The surface this binder covers is a mostly helical patch on a TetR/AcrR family transcriptional regulator from Streptomycetaceae, where hydrophobic side chains lie among charged ones. The binder is a 68-residue minibinder that meets it with its first and third helices. All structures and changes in binding described here come from computation, and none from measurement.

Target sequence: MENAIFEATIDQLTSGGYARLTMEGVAGAARTGKAALYRRWASKDELVIDALDATLPRPYDTPDLGSADLELRQLIELFMGAMNSPTGAAIQTLMGEIDHERAEVFKDFIGQRVIEPTKETILAILRRGADRGDVRPGAATALVADVVPAMLLYQVKICGRENMGPDFGARLLDEVLRPLIRA

Starting binder: SLSDAFGLSDEDFEAMLKIAQKLRDIYKNSDDPEVKRKALAQAASIFYHAYFKGGDGIEEIERDVDDN

Here is the predicted structure of the unmutated complex.
Amino acid sequence: MENAIFEATIDQLTSGGYARLTMEGVAGAARTGKAALYRRWASKDELVIDALDATLPRPYDTPDLGSADLELRQLIELFMGAMNSPTGAAIQTLMGEIDHERAEVFKDFIGQRVIEPTKETILAILRRGADRGDVRPGAATALVADVVPAMLLYQVKICGRENMGPDFGARLLDEVLRPLIRA
Amino acid sequence: SLSDAFGLSDEDFEAMLKIAQKLRDIYKNSDDPEVKRKALAQAASIFYHAYFKGGDGIEEIERDVDDN
Repeated sequence: MENAIFEATIDQLTSGGYARLTMEGVAGAARTGKAALYRRWASKDELVIDALDATLPRPYDTPDLGSADLELRQLIELFMGAMNSPTGAAIQTLMGEIDHERAEVFKDFIGQRVIEPTKETILAILRRGADRGDVRPGAATALVADVVPAMLLYQVKICGRENMGPDFGARLLDEVLRPLIRA
Repeated sequence: SLSDAFGLSDEDFEAMLKIAQKLRDIYKNSDDPEVKRKALAQAASIFYHAYFKGGDGIEEIERDVDDN
């Protein structure tokens, strides 16, 4: 069953990394044959992409809570929670492990399936807040929406995931975003 | 190295650093809070654009900074 195959793929990524992941190892853990996997996926890259795509949470549909502060807080909490999920951990392992030559396919996937939908949601929140008057008009831009993924990328790639701290999301909102967006 | 972490050539990494220096100068030399806020957001955004778009992303931010 595909669920067992995808779960095995995510588990092996998070425990052993991308380099140690094999189609044979996934087939064994999922109690299926290697030939069955190769009928569906031509390579481990294709399998990994499908496993990530199938297990990622749905895009956020943040309701109007009356203020961008509340809406961004909810979004950031949900995103930070997703980063701590098995799928989120697998994505972070891939981002840290994959060399430049192999990175293009996974970067494109992460950009299109995780980053761009999140930026669209942030921009919608900012625009709604500007219309209400709780966000300054100049803050409802794609540039300001970039700050969230940019700061997360900086923490993960440069500072180290382990140095982020449990309150990073709240500090990002309170110390960085709110000063940028406050009316 | 930071260039290797982002998958950037030495030339693209050097271009990113020049934009960062320009943004620092804009931030330090302006008394306008809106200009300062924009420069900070551009500085944060360069990491995102460099990581996902490489040299093309750096050029996008450079053009945006030049339009300040």

Each trial makes one substitution in the binder and is compared with the incumbent, the best design so far.

Q: What does F6L do in the binder's first helix?

A: Predicted binding is about the same. F6 rests against the target's I158, whereas leucine only grazes target K107, and binder Y48 picks up a contact with target D146. A smaller hydrophobic residue seems acceptable here, but the starting design stays the incumbent.

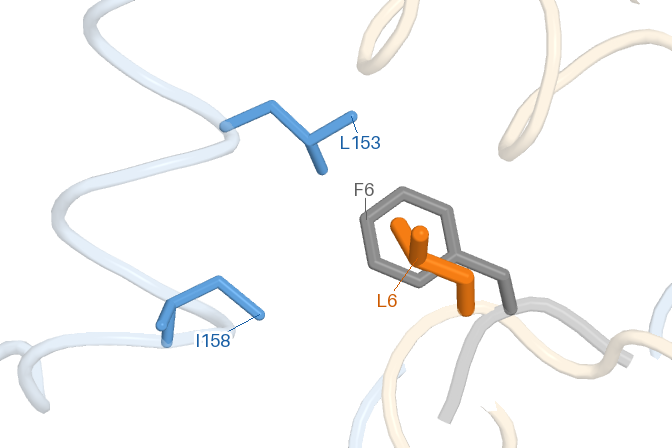
F6L near target L153 and I158, with the old side chain in gray, the new one in orange and target residues in blue. Throughout, dashed lines are the polar contacts of just the one model drawn; the text follows the consensus of the predictions, so the two can differ.

Q: How does R37E, a charge reversal in the third helix, fare?

A: It is predicted to be harmful and is dropped. R37 lies against the target's R136 and L180, putting two positive charges close together. Glutamate might seem the natural remedy, yet the variant cannot be placed reliably on the target. Arginine's long side chain may provide packing that outweighs the repulsion.

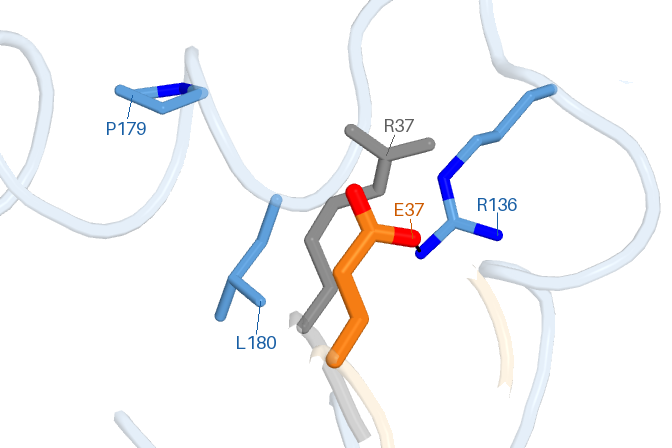
R37E with target R136, P179 and L180.

Q: What about E34M, in the same helix?

A: Predicted binding is essentially unchanged, so the incumbent stays. E34 forms a salt bridge with target R136, and methionine lies against that arginine instead, while binder F52 loses touch with target I110. Either the salt bridge is worth little or the new packing makes up for it.

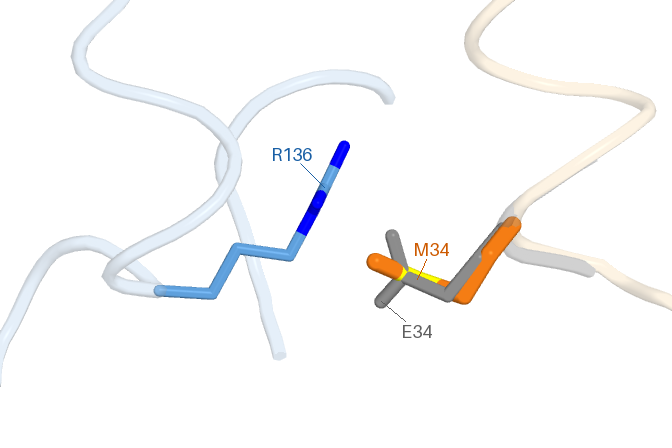
E34M with target R136.

Q: What happens with F47D, further along the third helix?

A: Predicted binding is weaker, and the substitution is set aside. F47 leans on the target's Y154, while the aspartate variant has no dependable modelled position. A short, charged side chain is probably a poor partner for an aromatic surface, and costly to shield from water.

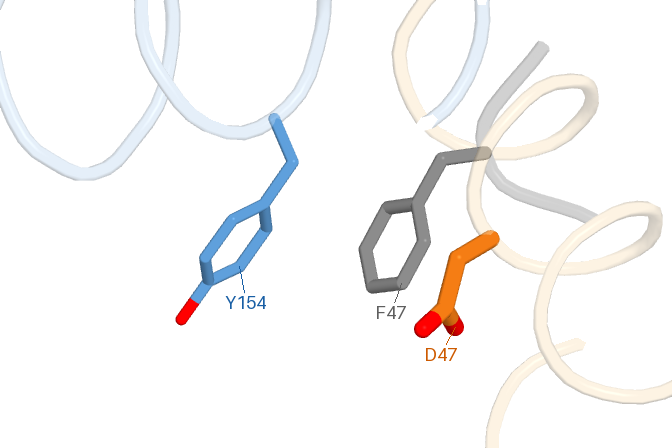
F47D laid onto the earlier design's pose, with target Y154.

Q: And Y51T, a turn further on?

A: This substitution reduces predicted binding and is not kept. Y51 reaches the target's M95, K107, L153 and K157, and also makes a backbone hydrogen bond with K107. With threonine, it is unclear how the binder sits. The likely problem is reach, since a small branched residue cannot span what the ring covers.

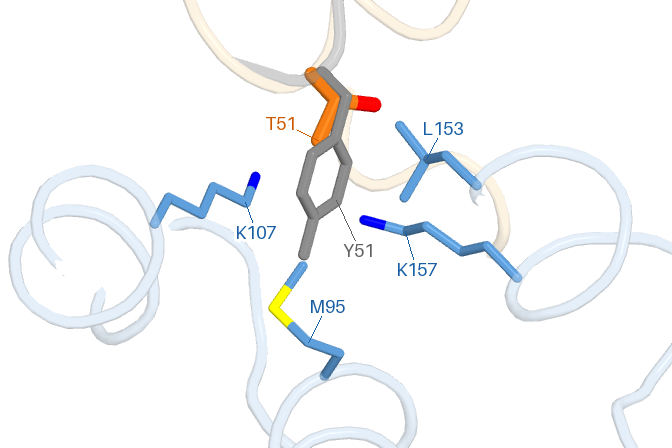
Y51T with target M95, K107, L153 and K157.

Q: What comes of adding a methyl group to the third helix with S45T?

A: Predicted binding is stronger. Serine hydrogen-bonds to target D146, whereas threonine nestles against L143, D146, V147 and A150, suggesting that the methyl fills a small hydrophobic space.

The rest of the interface adjusts too. Binder A41 gains target L180, and binder F47 gains target L153 and K157. Meanwhile, binder K38 leaves target L143, binder F52 leaves target I110, and binder Y48 loses its hydrogen bond to target E116. The S45T design becomes the incumbent.

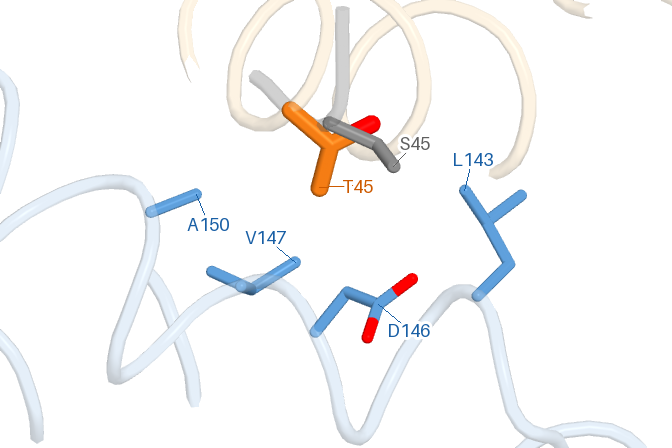
S45T with target L143, D146, V147 and A150.

Q: With T45 in place, what does E34Q do?

A: It is predicted to be harmless, with no gain to displace the incumbent. Neutral glutamine gives up the salt bridge to target R136 and makes no lasting contact of its own, while binder F52 regains target I110. Together with E34M, this suggests that the salt bridge is dispensable.

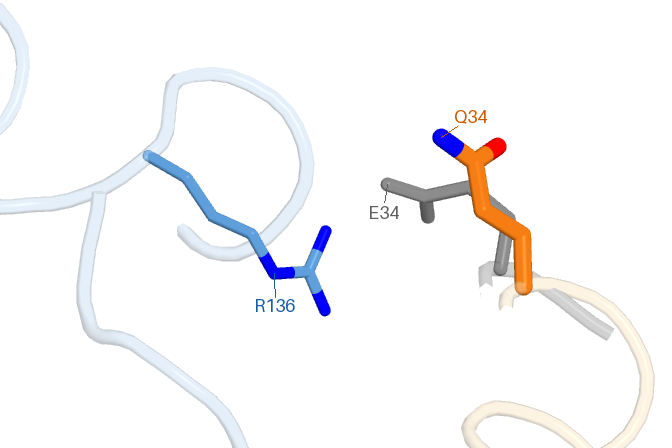
E34Q with target R136.

Q: How does F6L behave in the design carrying T45?

A: Again, predicted binding hardly moves. Leucine trades phenylalanine's contact with target I158 for a faint brush with K107, but binder L2 now meets I158, which may compensate. A hydrogen bond to target D146 also passes from binder H49 to binder Y48. F6 stays.

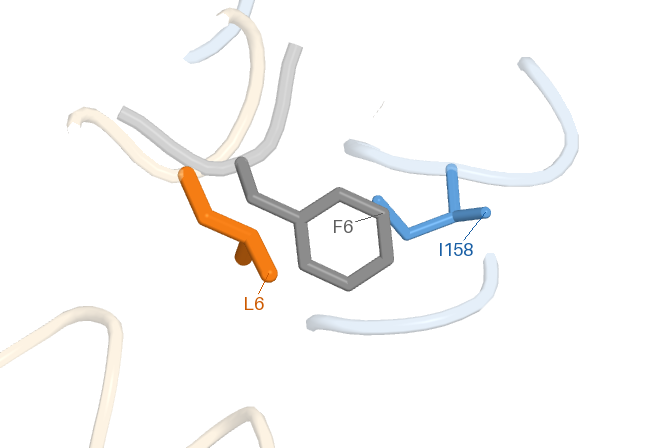
F6L in the T45 design, with target I158.

Q: What is the effect of Q42I in the third helix?

A: Predicted binding is reduced, so Q42 remains. Glutamine and isoleucine both touch the target's L143, and the contacts do not explain the difference. A hydrophobic neighbour on the target evidently does not guarantee a gain from a hydrophobic substitution.

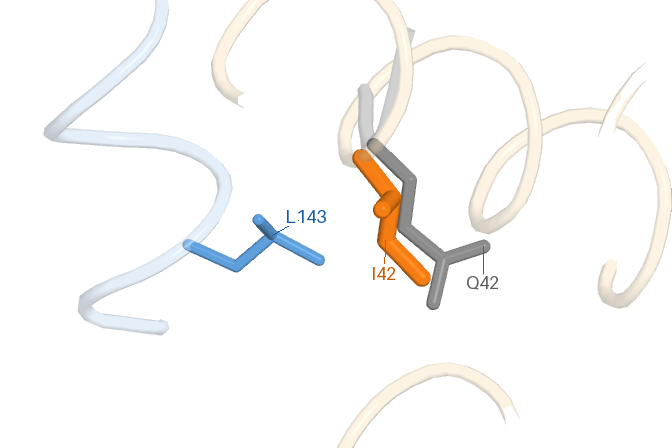
Q42I with target L143.

Q: What does F52M do, late in the third helix?

A: It is predicted to be helpful. In the incumbent, F52 touches target K107 and L153, and methionine keeps both while adding I115. A flexible chain may follow this surface more closely than a rigid ring. The gain comes even though target D146 loses its contact with binder Y48 and its hydrogen bond with binder H49. M52 joins T45 in the new incumbent.

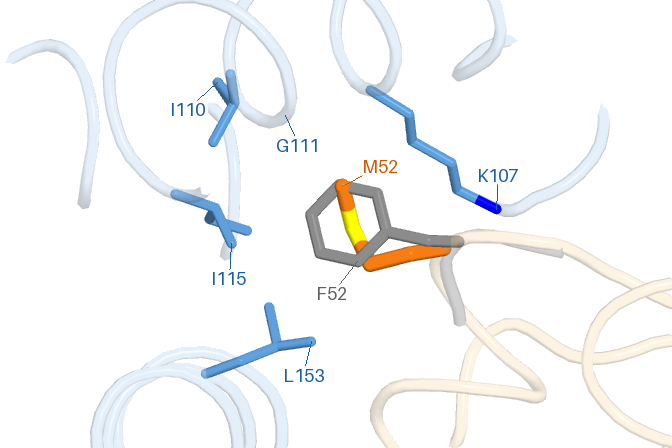
F52M with target K107, I110, G111, I115 and L153.

Q: And the substitution Y48M, one turn earlier?

A: Predicted binding is improved. Y48 sits against target I115, A150 and L153. Methionine retains these and extends to D146 and P149, plausibly because it can bend into the space between the target's helices. The tyrosine hydroxyl appears unnecessary, and the incumbent now carries T45, M48 and M52.

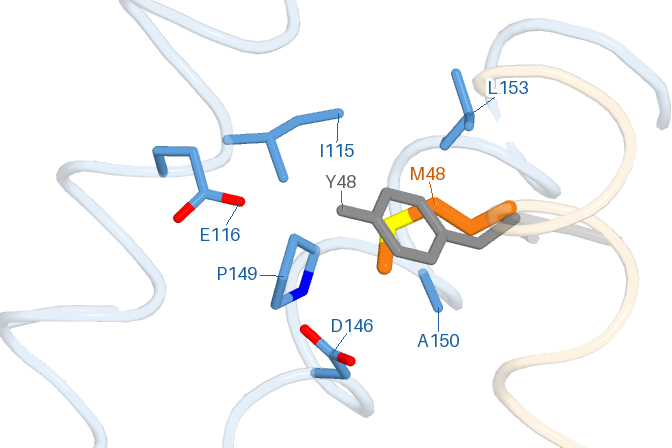
Y48M with target I115, E116, D146, P149, A150 and L153.

Q: Back in the first helix, what does A5I do?

A: It leaves predicted binding about where it was. Alanine and isoleucine alike only skim the target's K157 and I158, so the added bulk seems to find nothing to fill. A5 is retained.

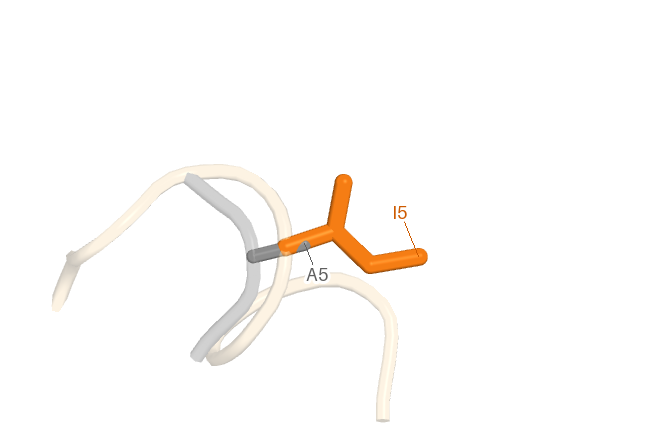
A5I, with no target residue close enough to be drawn.

Q: How does R37V fare in the third helix?

A: Predicted binding is weaker, and R37 stays. Valine removes the like-charge pairing with target R136 and still touches L180, but the packing against R136 goes, as does binder A44's contact with target M151. Both glutamate and valine relieve the repulsion and both lose ground, which suggests that arginine's length matters more.

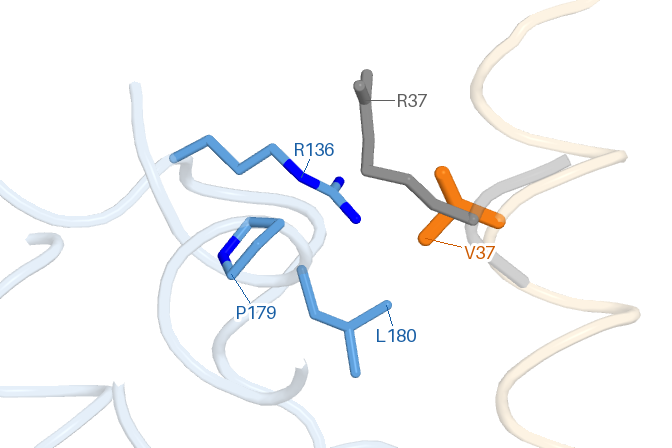
R37V with target R136, P179 and L180.

Q: What follows from removing a methyl group with A44G?

A: Predicted binding is much weaker, and the variant is discarded. Alanine fits against target V147 and M151, while glycine makes only glancing contact with A150 and M151. The change probably leaves a gap, and glycine may also loosen the binder's third helix.

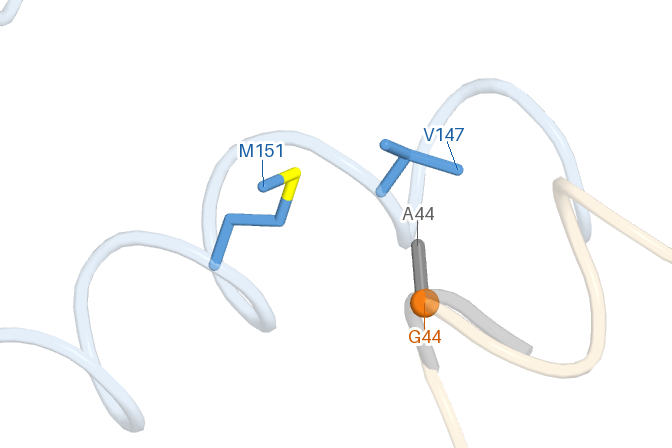
A44G with target V147 and M151.

Q: What about a larger residue there, with A44L?

A: This is predicted to be harmless, though no better, so A44 stays. Leucine comes loosely within range of target V147, A150, M151, V176 and L180 without matching alanine's firm contact. The site seems to need a helix-friendly hydrophobic side chain, with no reward for extra size.

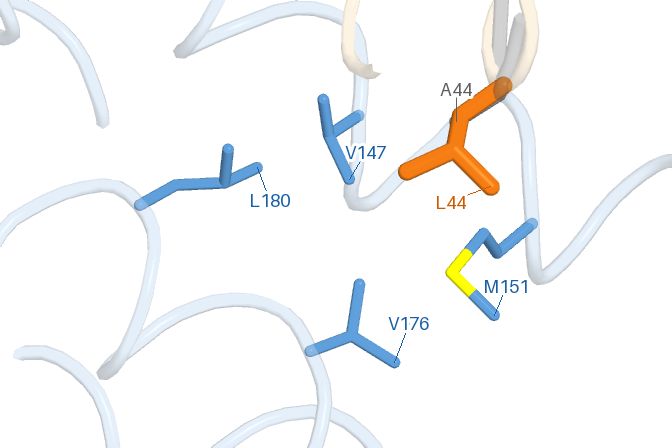
A44L with target V147, M151, V176 and L180.

Q: What does T45I do in the middle of the third helix?

A: It is predicted to be very harmful, and T45 is kept. Isoleucine touches target D146, V147 and A150, as threonine does in the incumbent, and adds L143. Binder A44 gains target A150, binder R37 moves from target R136 toward V176 and P179, and binder E34 loses its salt bridge.

That salt bridge looked dispensable earlier, so its loss is an unlikely explanation by itself. Serine and threonine are both small and carry a hydroxyl. Isoleucine may instead crowd the site and leave D146 without a polar neighbour.

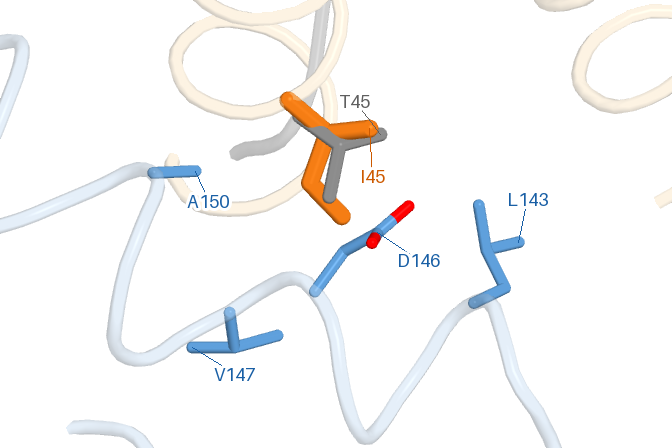
T45I with target L143, D146, V147 and A150.

Q: What happens with F6Q in the first helix?

A: Predicted binding falls sharply, so F6 remains. Phenylalanine rests on target I158, while the glutamine variant yields no trustworthy arrangement of the complex. Since leucine is tolerated, hydrophobic character seems to matter more than the ring, whether for meeting the target or for holding the binder's helices together.

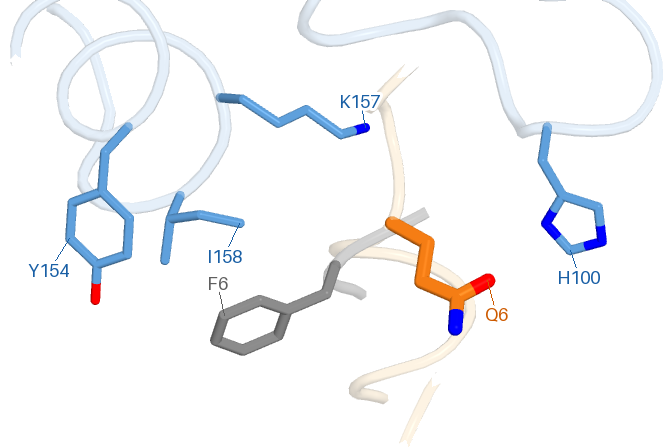
F6Q laid onto the earlier design's pose, with target H100, Y154, K157 and I158.

Q: What does K36R do in the third helix?

A: Predicted binding is effectively unchanged, and the incumbent stands. Neither lysine nor arginine makes a persistent contact with the target, which fits a conservative swap having little effect.

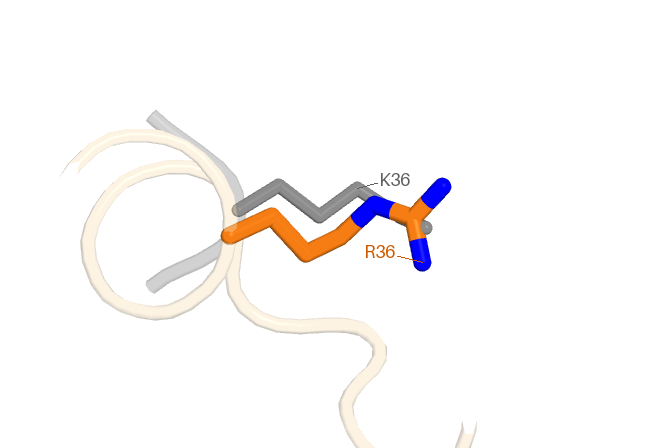
K36R, with no target residue close enough to be drawn.

The best design overall carries S45T, Y48M and F52M. Its predicted binding is far stronger than the starting design's, and its interface is modelled with confidence.

Final binder: SLSDAFGLSDEDFEAMLKIAQKLRDIYKNSDDPEVKRKALAQAATIFMHAYMKGGDGIEEIERDVDDN

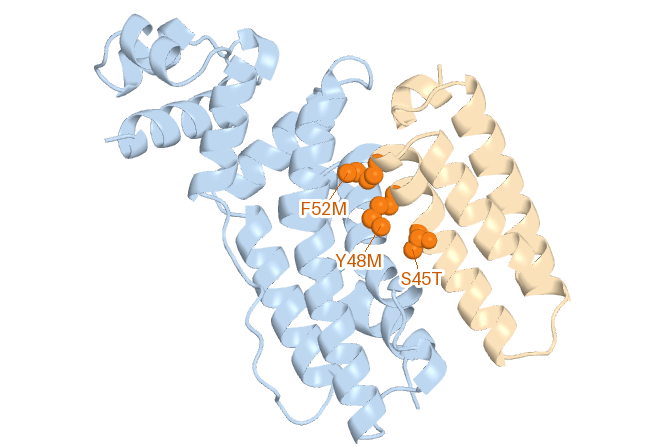
The whole final complex, with the target in pale blue, the binder in pale orange and the S45T, Y48M and F52M side chains as orange spheres.

For this target, the predictions favor a binder whose third helix carries the interface with closely fitted, largely hydrophobic side chains. Binder position 44 suits alanine against target V147 and M151, though leucine is tolerated. Position 45 prefers small, partly polar threonine beside target D146, V147 and A150. Flexible methionines do better than the original rings at binder 48 and 52, over target I115 and L153, while the rings at binder 47 and 51 are worth keeping along target L153, Y154 and K157.

Around that core, the predictions favor a hydrophobic residue at binder 6 near target I158, glutamine at 42 beside target L143, and arginine at 37 despite the nearby target R136. Binder positions 5, 34 and 36 are indifferent to the changes tried. The choices to avoid are glutamine at 6, glutamate or valine at 37, isoleucine at 42 or 45, glycine at 44, aspartate at 47 and threonine at 51.